Substitutions in a minibinder against a putative acetyltransferase

The target was a putative acetyltransferase from Bacillota.

Target sequence: MEETTLTACSAAEIDYIHSKLIEYNKGFIHDDEQFGYAAKDCQGRIAGGIVATRNHQCMTIDYLWVDEEMRGRGIGSKLVAAVENAARQAGCTVVWLNTFDFQAPEFYTKLGYELFGVLDGCMNGHSQRFFRKNLSPPQPVANCMGASPWHQAKEAT

Starting binder sequence: MRRFRARLPSGEEAEVRVDVRAERGVLFADPDLRFAVEKLGDRVRVTMRSRSLGLYAFNSFRFDPDEESDDDLFRKVERAVRRLLASAS

The predicted pose of the binder on its target:
């Protein structure tokens, strides 16, 4: 049995490792898509935007930005609501994100997000906070006795 | 060229046509509601715009032409268009 050795990676070795992980992960997680929405003011200028990524049943908010001059007008909450609606329509069960303590983390709490993790003090004294919101799963068909005798897709609620 | 029917934000039903082999897709919808399909490396992005409605949104997904067919691409583009249309209603 030969002993392994550890060396620094070349760029080609990094690419090789990355490609092998991608190939391995395809057997487990392979269905993803991105969503992007922009909010514009009456003059057509971008007042804010959001980008999120779905991996199967999990939606991640990647970016959320609202112009400082446009804050306090509900733009951020409307953008998050658009992602939550898209997540429900795509069959997601959870939306999550991380943010820093110097970004307004109370914003997500007010939108019904739950803090589920904190990485303390390791980034120039700042913490990274992890928030999630569980989306209601599709309801099972609750009553078949008095309703239509035909139908249903599993997630048609 | 492939096609499907979808409901526009106006409430009207329209035929959407997609050329999955073109560098950019051409979608037939309301003259003010425009779609573009762009190939971006291992991803495809579908963008929806309307100047009159102030809309800008996109949906993107992975596509591997070595492992996925033209039919697979069409189904993913159709899904993207439907998600975009739902977001505008």

All structures and binding effects described here were predicted by computation, not measured in a laboratory.

1. The first candidate made Y56->D and F61->Y in the starting binder, the initial parent sequence. Y56 had formed a backbone hydrogen bond with target A38, while F61 had only grazed target D32 and E33. The pair was predicted to be advantageous and was carried forward. D56 kept the backbone bond and added a salt bridge with target K40, and Y61 hydrogen-bonded to target E33. Either new polar contact could have contributed.

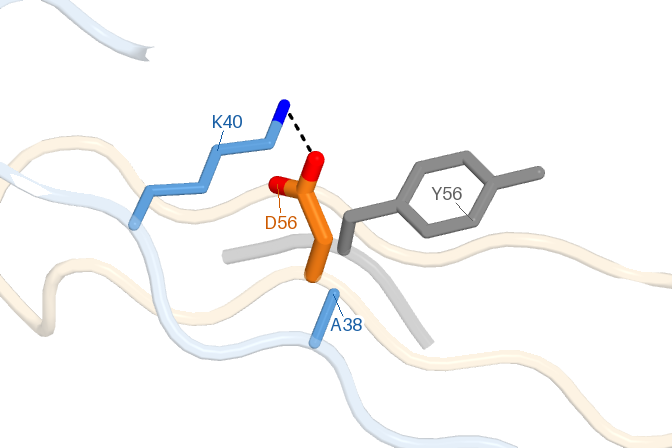
Y56->D beside target A38 and K40, with the old side chain in gray, the new one in orange and target residues in blue. Only one of the repeated predictions is pictured each time, with dashes for its possible hydrogen bonds; some don't hold up in repeat predictions, and the text doesn't count them.

2. F58->Y altered a binder ring that had rested against target Q34, F35, G36 and V51. This substitution was predicted to be deleterious, and the parent sequence stood. Tyrosine gained a hydrogen bond to target Q34 but lost contact with V51, suggesting that a hydroxyl suited this partly nonpolar site less well than an unsubstituted ring.

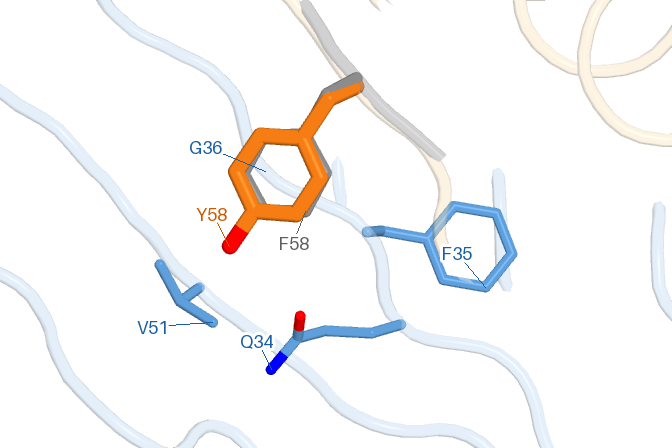
F58->Y with target Q34, F35, G36 and V51.

3. F58->T replaced the same ring, together with S87->V at a helix position that had brushed target Y37. The candidate was predicted to be damaging and was dropped. V87 lay against Y37, but T58 retained only its backbone hydrogen bond with target G36. Threonine was probably too small to cover the surface beneath the phenylalanine.

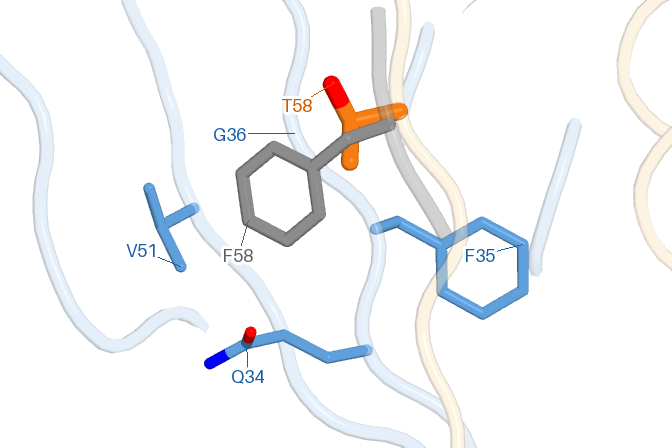
F58->T with target Q34, F35, G36 and V51.

4. The next candidate combined R17->S, Y61->F, A88->V and S89->Q. Of the old residues, only Y61 had a steady partner, target E33. Predicted to be beneficial, this combination became the parent sequence. F61 gave up the hydrogen bond, S17 made no steady contact and binder Q89 skimmed target S148. Binder V88 and L53 now met target W150, and binder L55 met Y37. This added nonpolar contact may explain the gain, although no substitution was isolated.

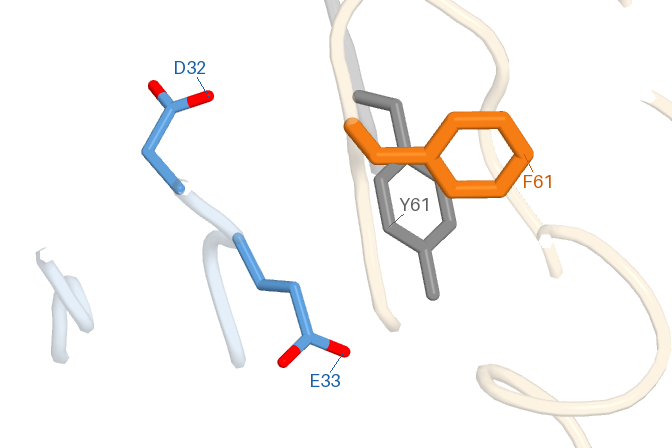
Y61->F with target D32 and E33.

5. M48->F and V77->I changed positions without steady target contact, while V88->A and Q89->V changed residues that had touched target W150 and, faintly, S148, respectively. The set was predicted to be deleterious and was not kept. Neither A88 nor binder L53 held W150, a plausible cause. F48 and I77 still lacked target partners, but an effect on the binder's own fold could not be excluded.

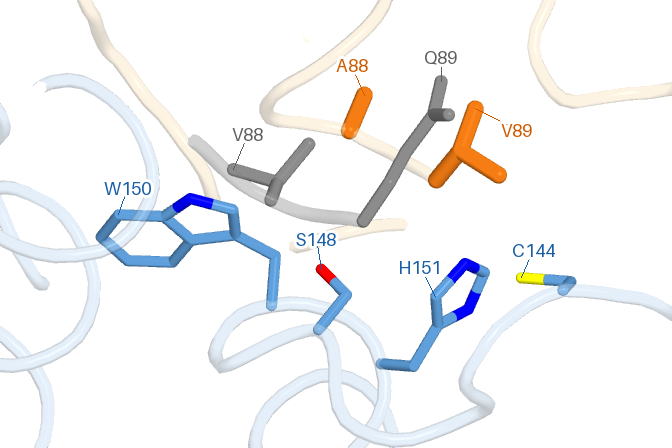
V88->A and Q89->V with target C144, S148, W150 and H151.

6. A57->F and S87->F replaced small residues that had both contacted target Y37. S87 had also touched target A82 and made a backbone hydrogen bond to N85. The pair was predicted to be strongly damaging and was discarded. Both rings reached Y37, and F87 also reached target W150, but the N85 bond disappeared. So did the contact of binder L55 with Y37 and the backbone bond between binder G54 and target K40. The added bulk probably crowded the interface.

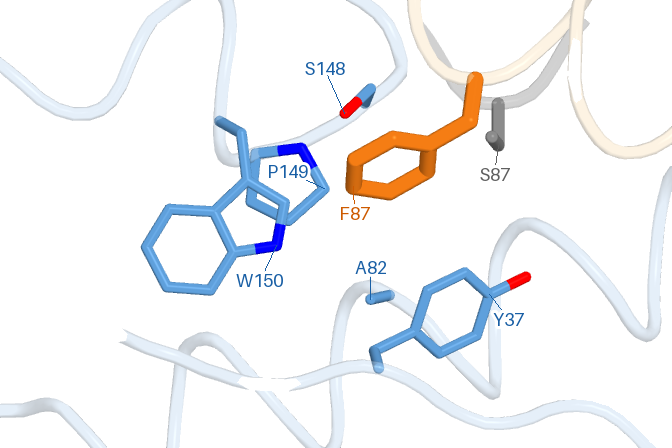
S87->F with target Y37, A82, S148, P149 and W150, the old binder superimposed on the new pose.

7. This candidate carried S10->N, N59->M, R79->A and V88->S. In the parent sequence, S10 had grazed target H151, N59 had hydrogen-bonded to target E33, R79 had formed salt bridges with target D31 and E33, and V88 had touched target W150. The changes were predicted to be deleterious, and none was retained. M59 lay against target E33 and F35, but the other new residues had no steady partners. Losing the salt bridges and the W150 contact likely outweighed anything methionine added.

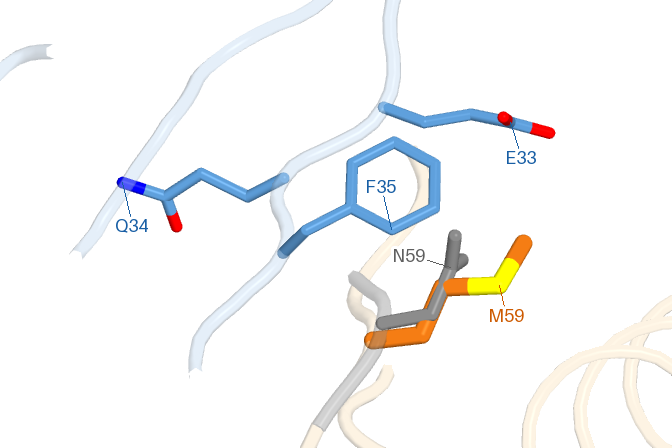
N59->M with target E33, Q34 and F35.

8. S52->Y enlarged a binder loop residue that had made only glancing contact with target K154. It was predicted to be damaging, so serine stayed. The tyrosine found no steady partner and no other contacts changed, leaving the result unexplained.

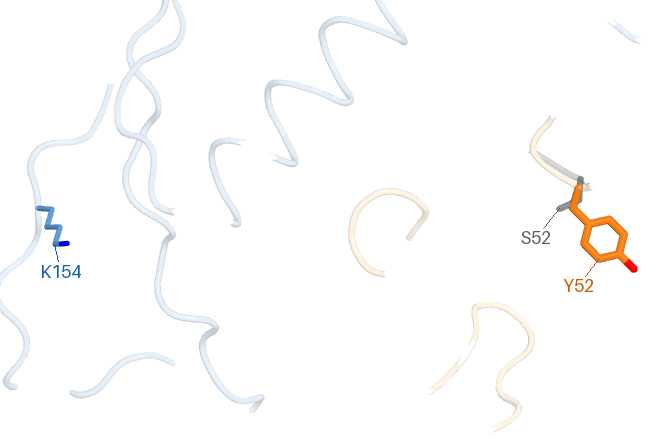
S52->Y with target K154.

9. D56->S was paired with L84->M. D56 had supplied the salt bridge to target K40, and L84 had lightly touched target Y37. The candidate was predicted to be deleterious and was set aside. S56 kept the backbone bond with target A38 and hydrogen-bonded to K40, M84 made no steady contact, and binder R79 lost its bridge to target D31. A neutral hydroxyl was probably a poorer partner for lysine than a carboxylate, though L84->M may have shared the cost.

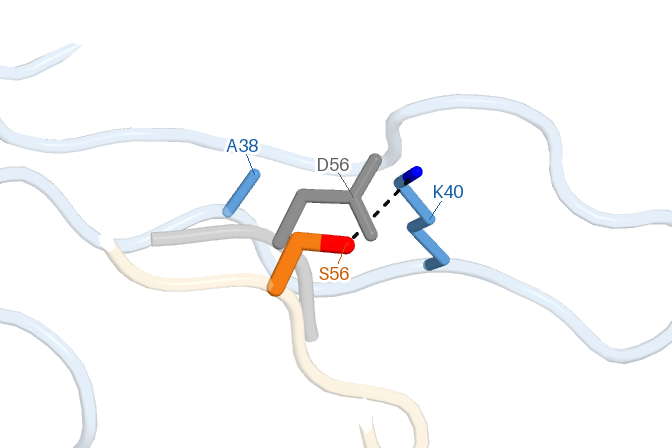
D56->S with target A38 and K40.

10. G11->R, F58->L, N59->R and V88->L were made together. G11 had lacked a steady partner, F58 had covered target Q34 through G36, N59 had bonded to target E33, and V88 had met target W150. The combination was predicted to be severely damaging, leaving the parent sequence unchanged. The binder shifted on the target. R59 formed a salt bridge with E33, but binder R79 lost its bridges, L58 touched only G36, and neither R11 nor L88 made steady contact. These combined losses probably accounted for the decline.

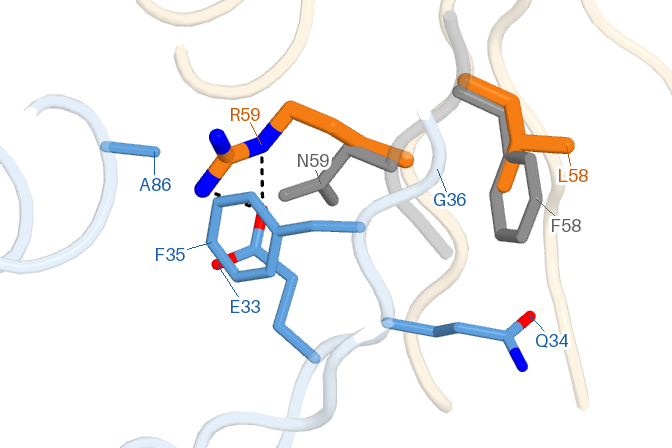
F58->L and N59->R with target E33, Q34, F35, G36 and A86.

11. L55->W and D56->F placed aromatic rings where the binder had contacted target Y37 and K40, respectively. The pair was predicted to be strongly deleterious and went no further. W55 spread across target Y37, A38 and L79, while F56 touched K40 without a salt bridge. Binder L53 and V88 both lost target W150. The larger rings apparently could not compensate for the missing charge pair and tryptophan contacts.

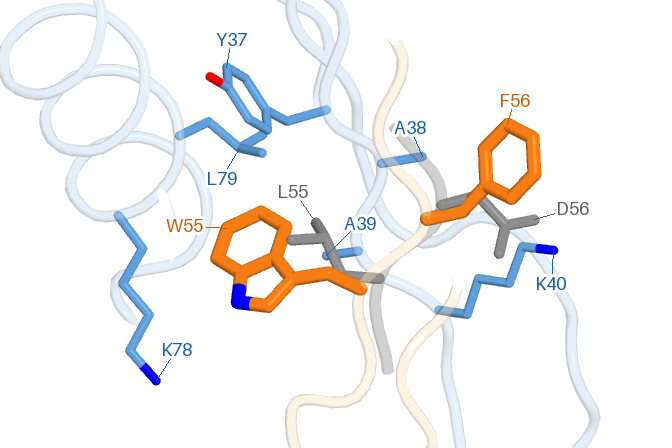
L55->W and D56->F with target Y37, A38, A39, K40, K78 and L79.

12. R79->H replaced the binder arginine that had bridged to target D31 and E33 while lying near the like charge of target R54. The substitution was predicted to be damaging and was not adopted. H79 scarcely reached E33. Shorter and mostly uncharged, histidine was presumably a poor match for these acidic residues.

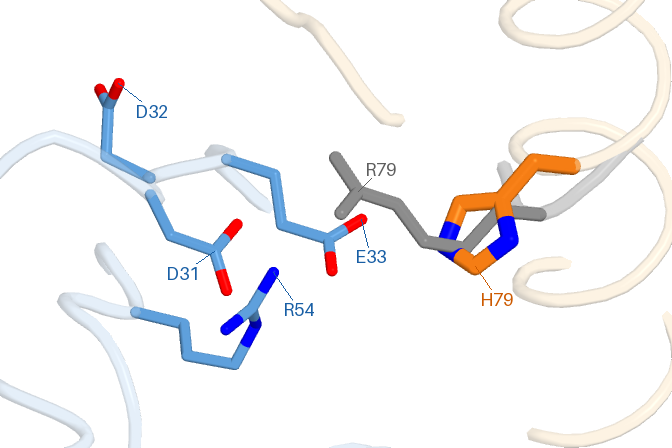
R79->H with target D31, D32, E33 and R54.

13. S10->T added a methyl group to a binder loop residue that had grazed target H151. The change was predicted to be neutral, and the parent sequence was retained. T10 made no steady contact, and binder L53 lost target W150, suggesting that neither of these contacts mattered much here.

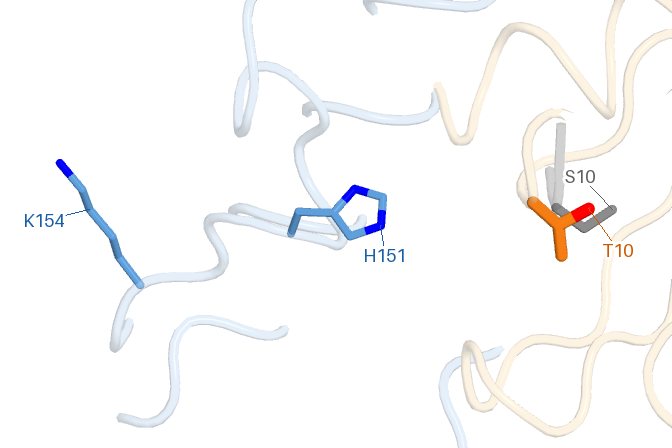
S10->T with target H151 and K154.

14. R79->E reversed the charge of the binder residue that had paired with target D31 and E33 near target R54. Predicted to be deleterious, it was dropped. E79 formed no steady contact, even with R54. As with histidine, the lost salt bridges were the likely cause, perhaps compounded by repulsion from the target's acidic side chains.

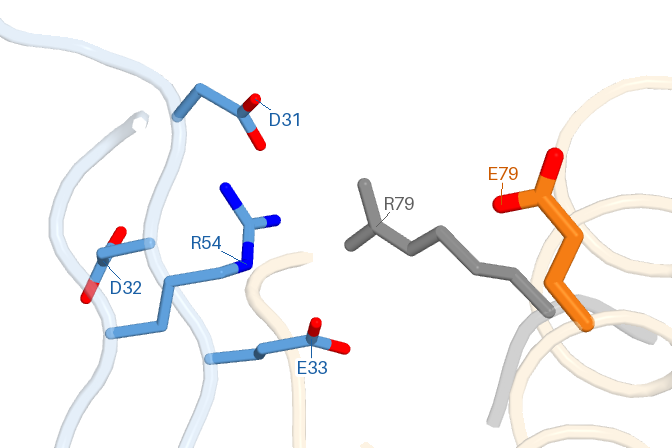
R79->E with target D31, D32, E33 and R54.

15. P9->V accompanied D56->M. P9 had made a backbone hydrogen bond to target H151, and D56 had paired with target K40. This candidate was predicted to be severely deleterious and was rejected. V9 lost its contact, while M56 kept the backbone bond with target A38 and touched K40 without complementing its charge. The result again pointed to the salt bridge, although removing proline may also have loosened the loop.

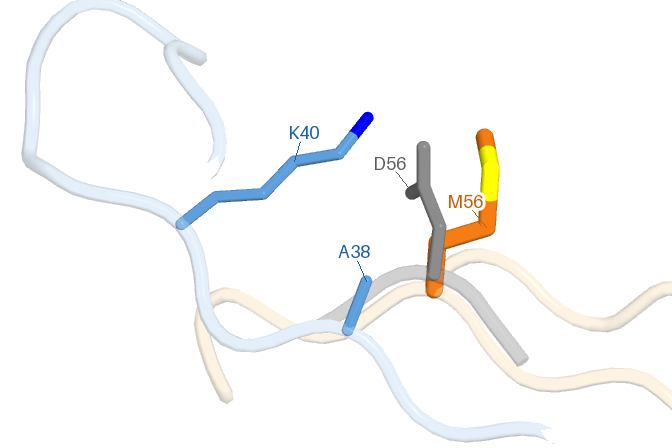
D56->M with target A38 and K40.

16. N59->A shortened the binder strand residue that had hydrogen-bonded to target E33. The substitution was predicted to be advantageous and entered the parent sequence. A59 sat against target F35, binder R83 gained contact with target Q89, and binder L84 settled against target Y37, although binder R79 lost its bridge to target D31. A small nonpolar side chain may have let the binder's helix fit more closely.

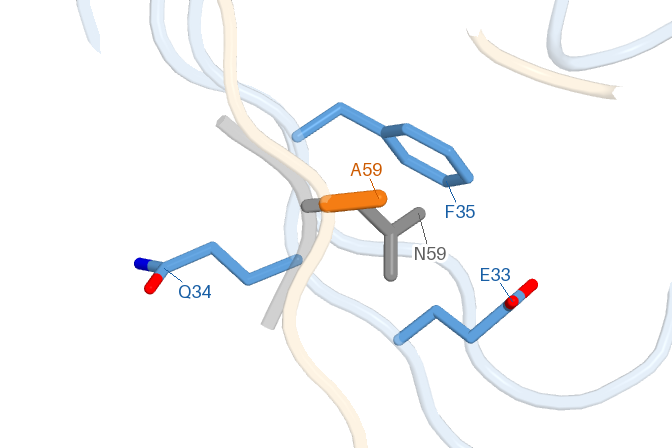
N59->A with target E33, Q34 and F35.

17. D56->N, A57->N, A59->K and Q89->S were combined. The first three positions had contacted target K40, Y37 and F35, respectively, and binder Q89 had brushed target N85. The set was predicted to be strongly damaging and was not kept. The binder could not be placed reliably on the target, so no new contacts could be assigned. Removing the negative charge and putting polar groups against aromatic surfaces were possible causes.

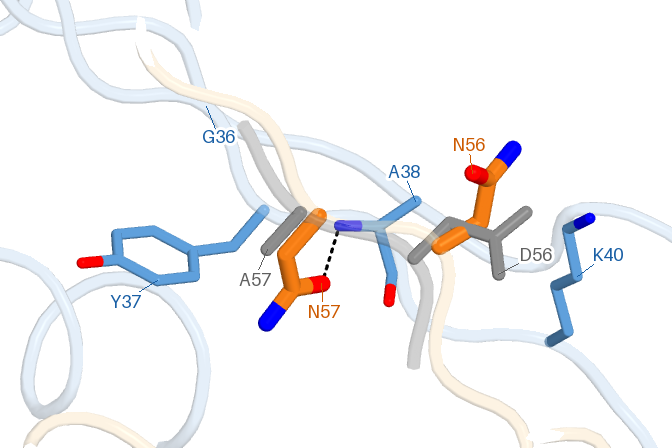
D56->N and A57->N with target G36, Y37, A38 and K40.

The best design was candidate 16, which was predicted to be a large improvement on the starting binder and had a confidently modelled interface. It carried R17->S, Y56->D, N59->A, A88->V and S89->Q, with position 61 restored to phenylalanine.

Final binder sequence: MRRFRARLPSGEEAEVSVDVRAERGVLFADPDLRFAVEKLGDRVRVTMRSRSLGLDAFASFRFDPDEESDDDLFRKVERAVRRLLASVQ

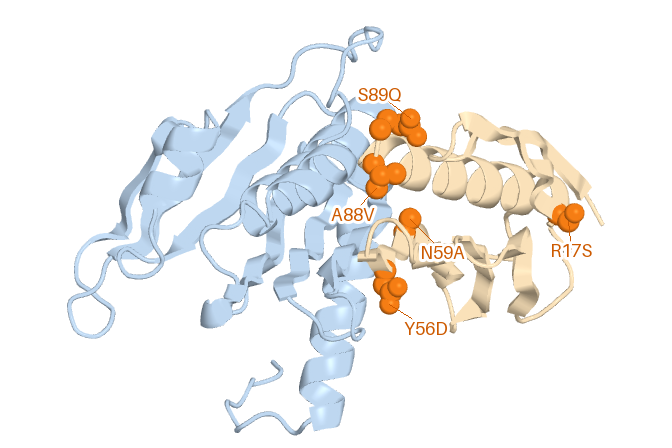
The whole final complex, with the target in pale blue, the binder in pale orange and side chains that differ from the start as orange spheres.

The predictions favored a binder strand paired with the target's strand, through backbone hydrogen bonds from binder G54, D56, F58 and S60 to target K40, A38, G36 and Q34, respectively. Along the binder strand, they favored aspartate at 56 opposite the lysine, phenylalanine at 58, and small nonpolar residues at 57 and 59 against target Y37 and F35. Every candidate that removed D56 fared worse, although each also carried other substitutions.

Near the target's acidic D31 to E33 stretch, the predictions favored positive charge. Binder R43 and R62 paired with target D32, and binder R83 with target E33. Arginine was also preferred at binder position 79, though its salt bridges were absent from the final model. Binder L55, L84 and S87 gathered around target Y37. Valine at binder position 88 was a more tentative preference, because it was never changed alone and its contact with target W150 was not among the final steady contacts.

The predictions argued against neutralizing binder position 56, shrinking or hydroxylating F58, placing bulky rings at 57 and 87 together, putting tyrosine at 52, and removing or reversing the charge at 79.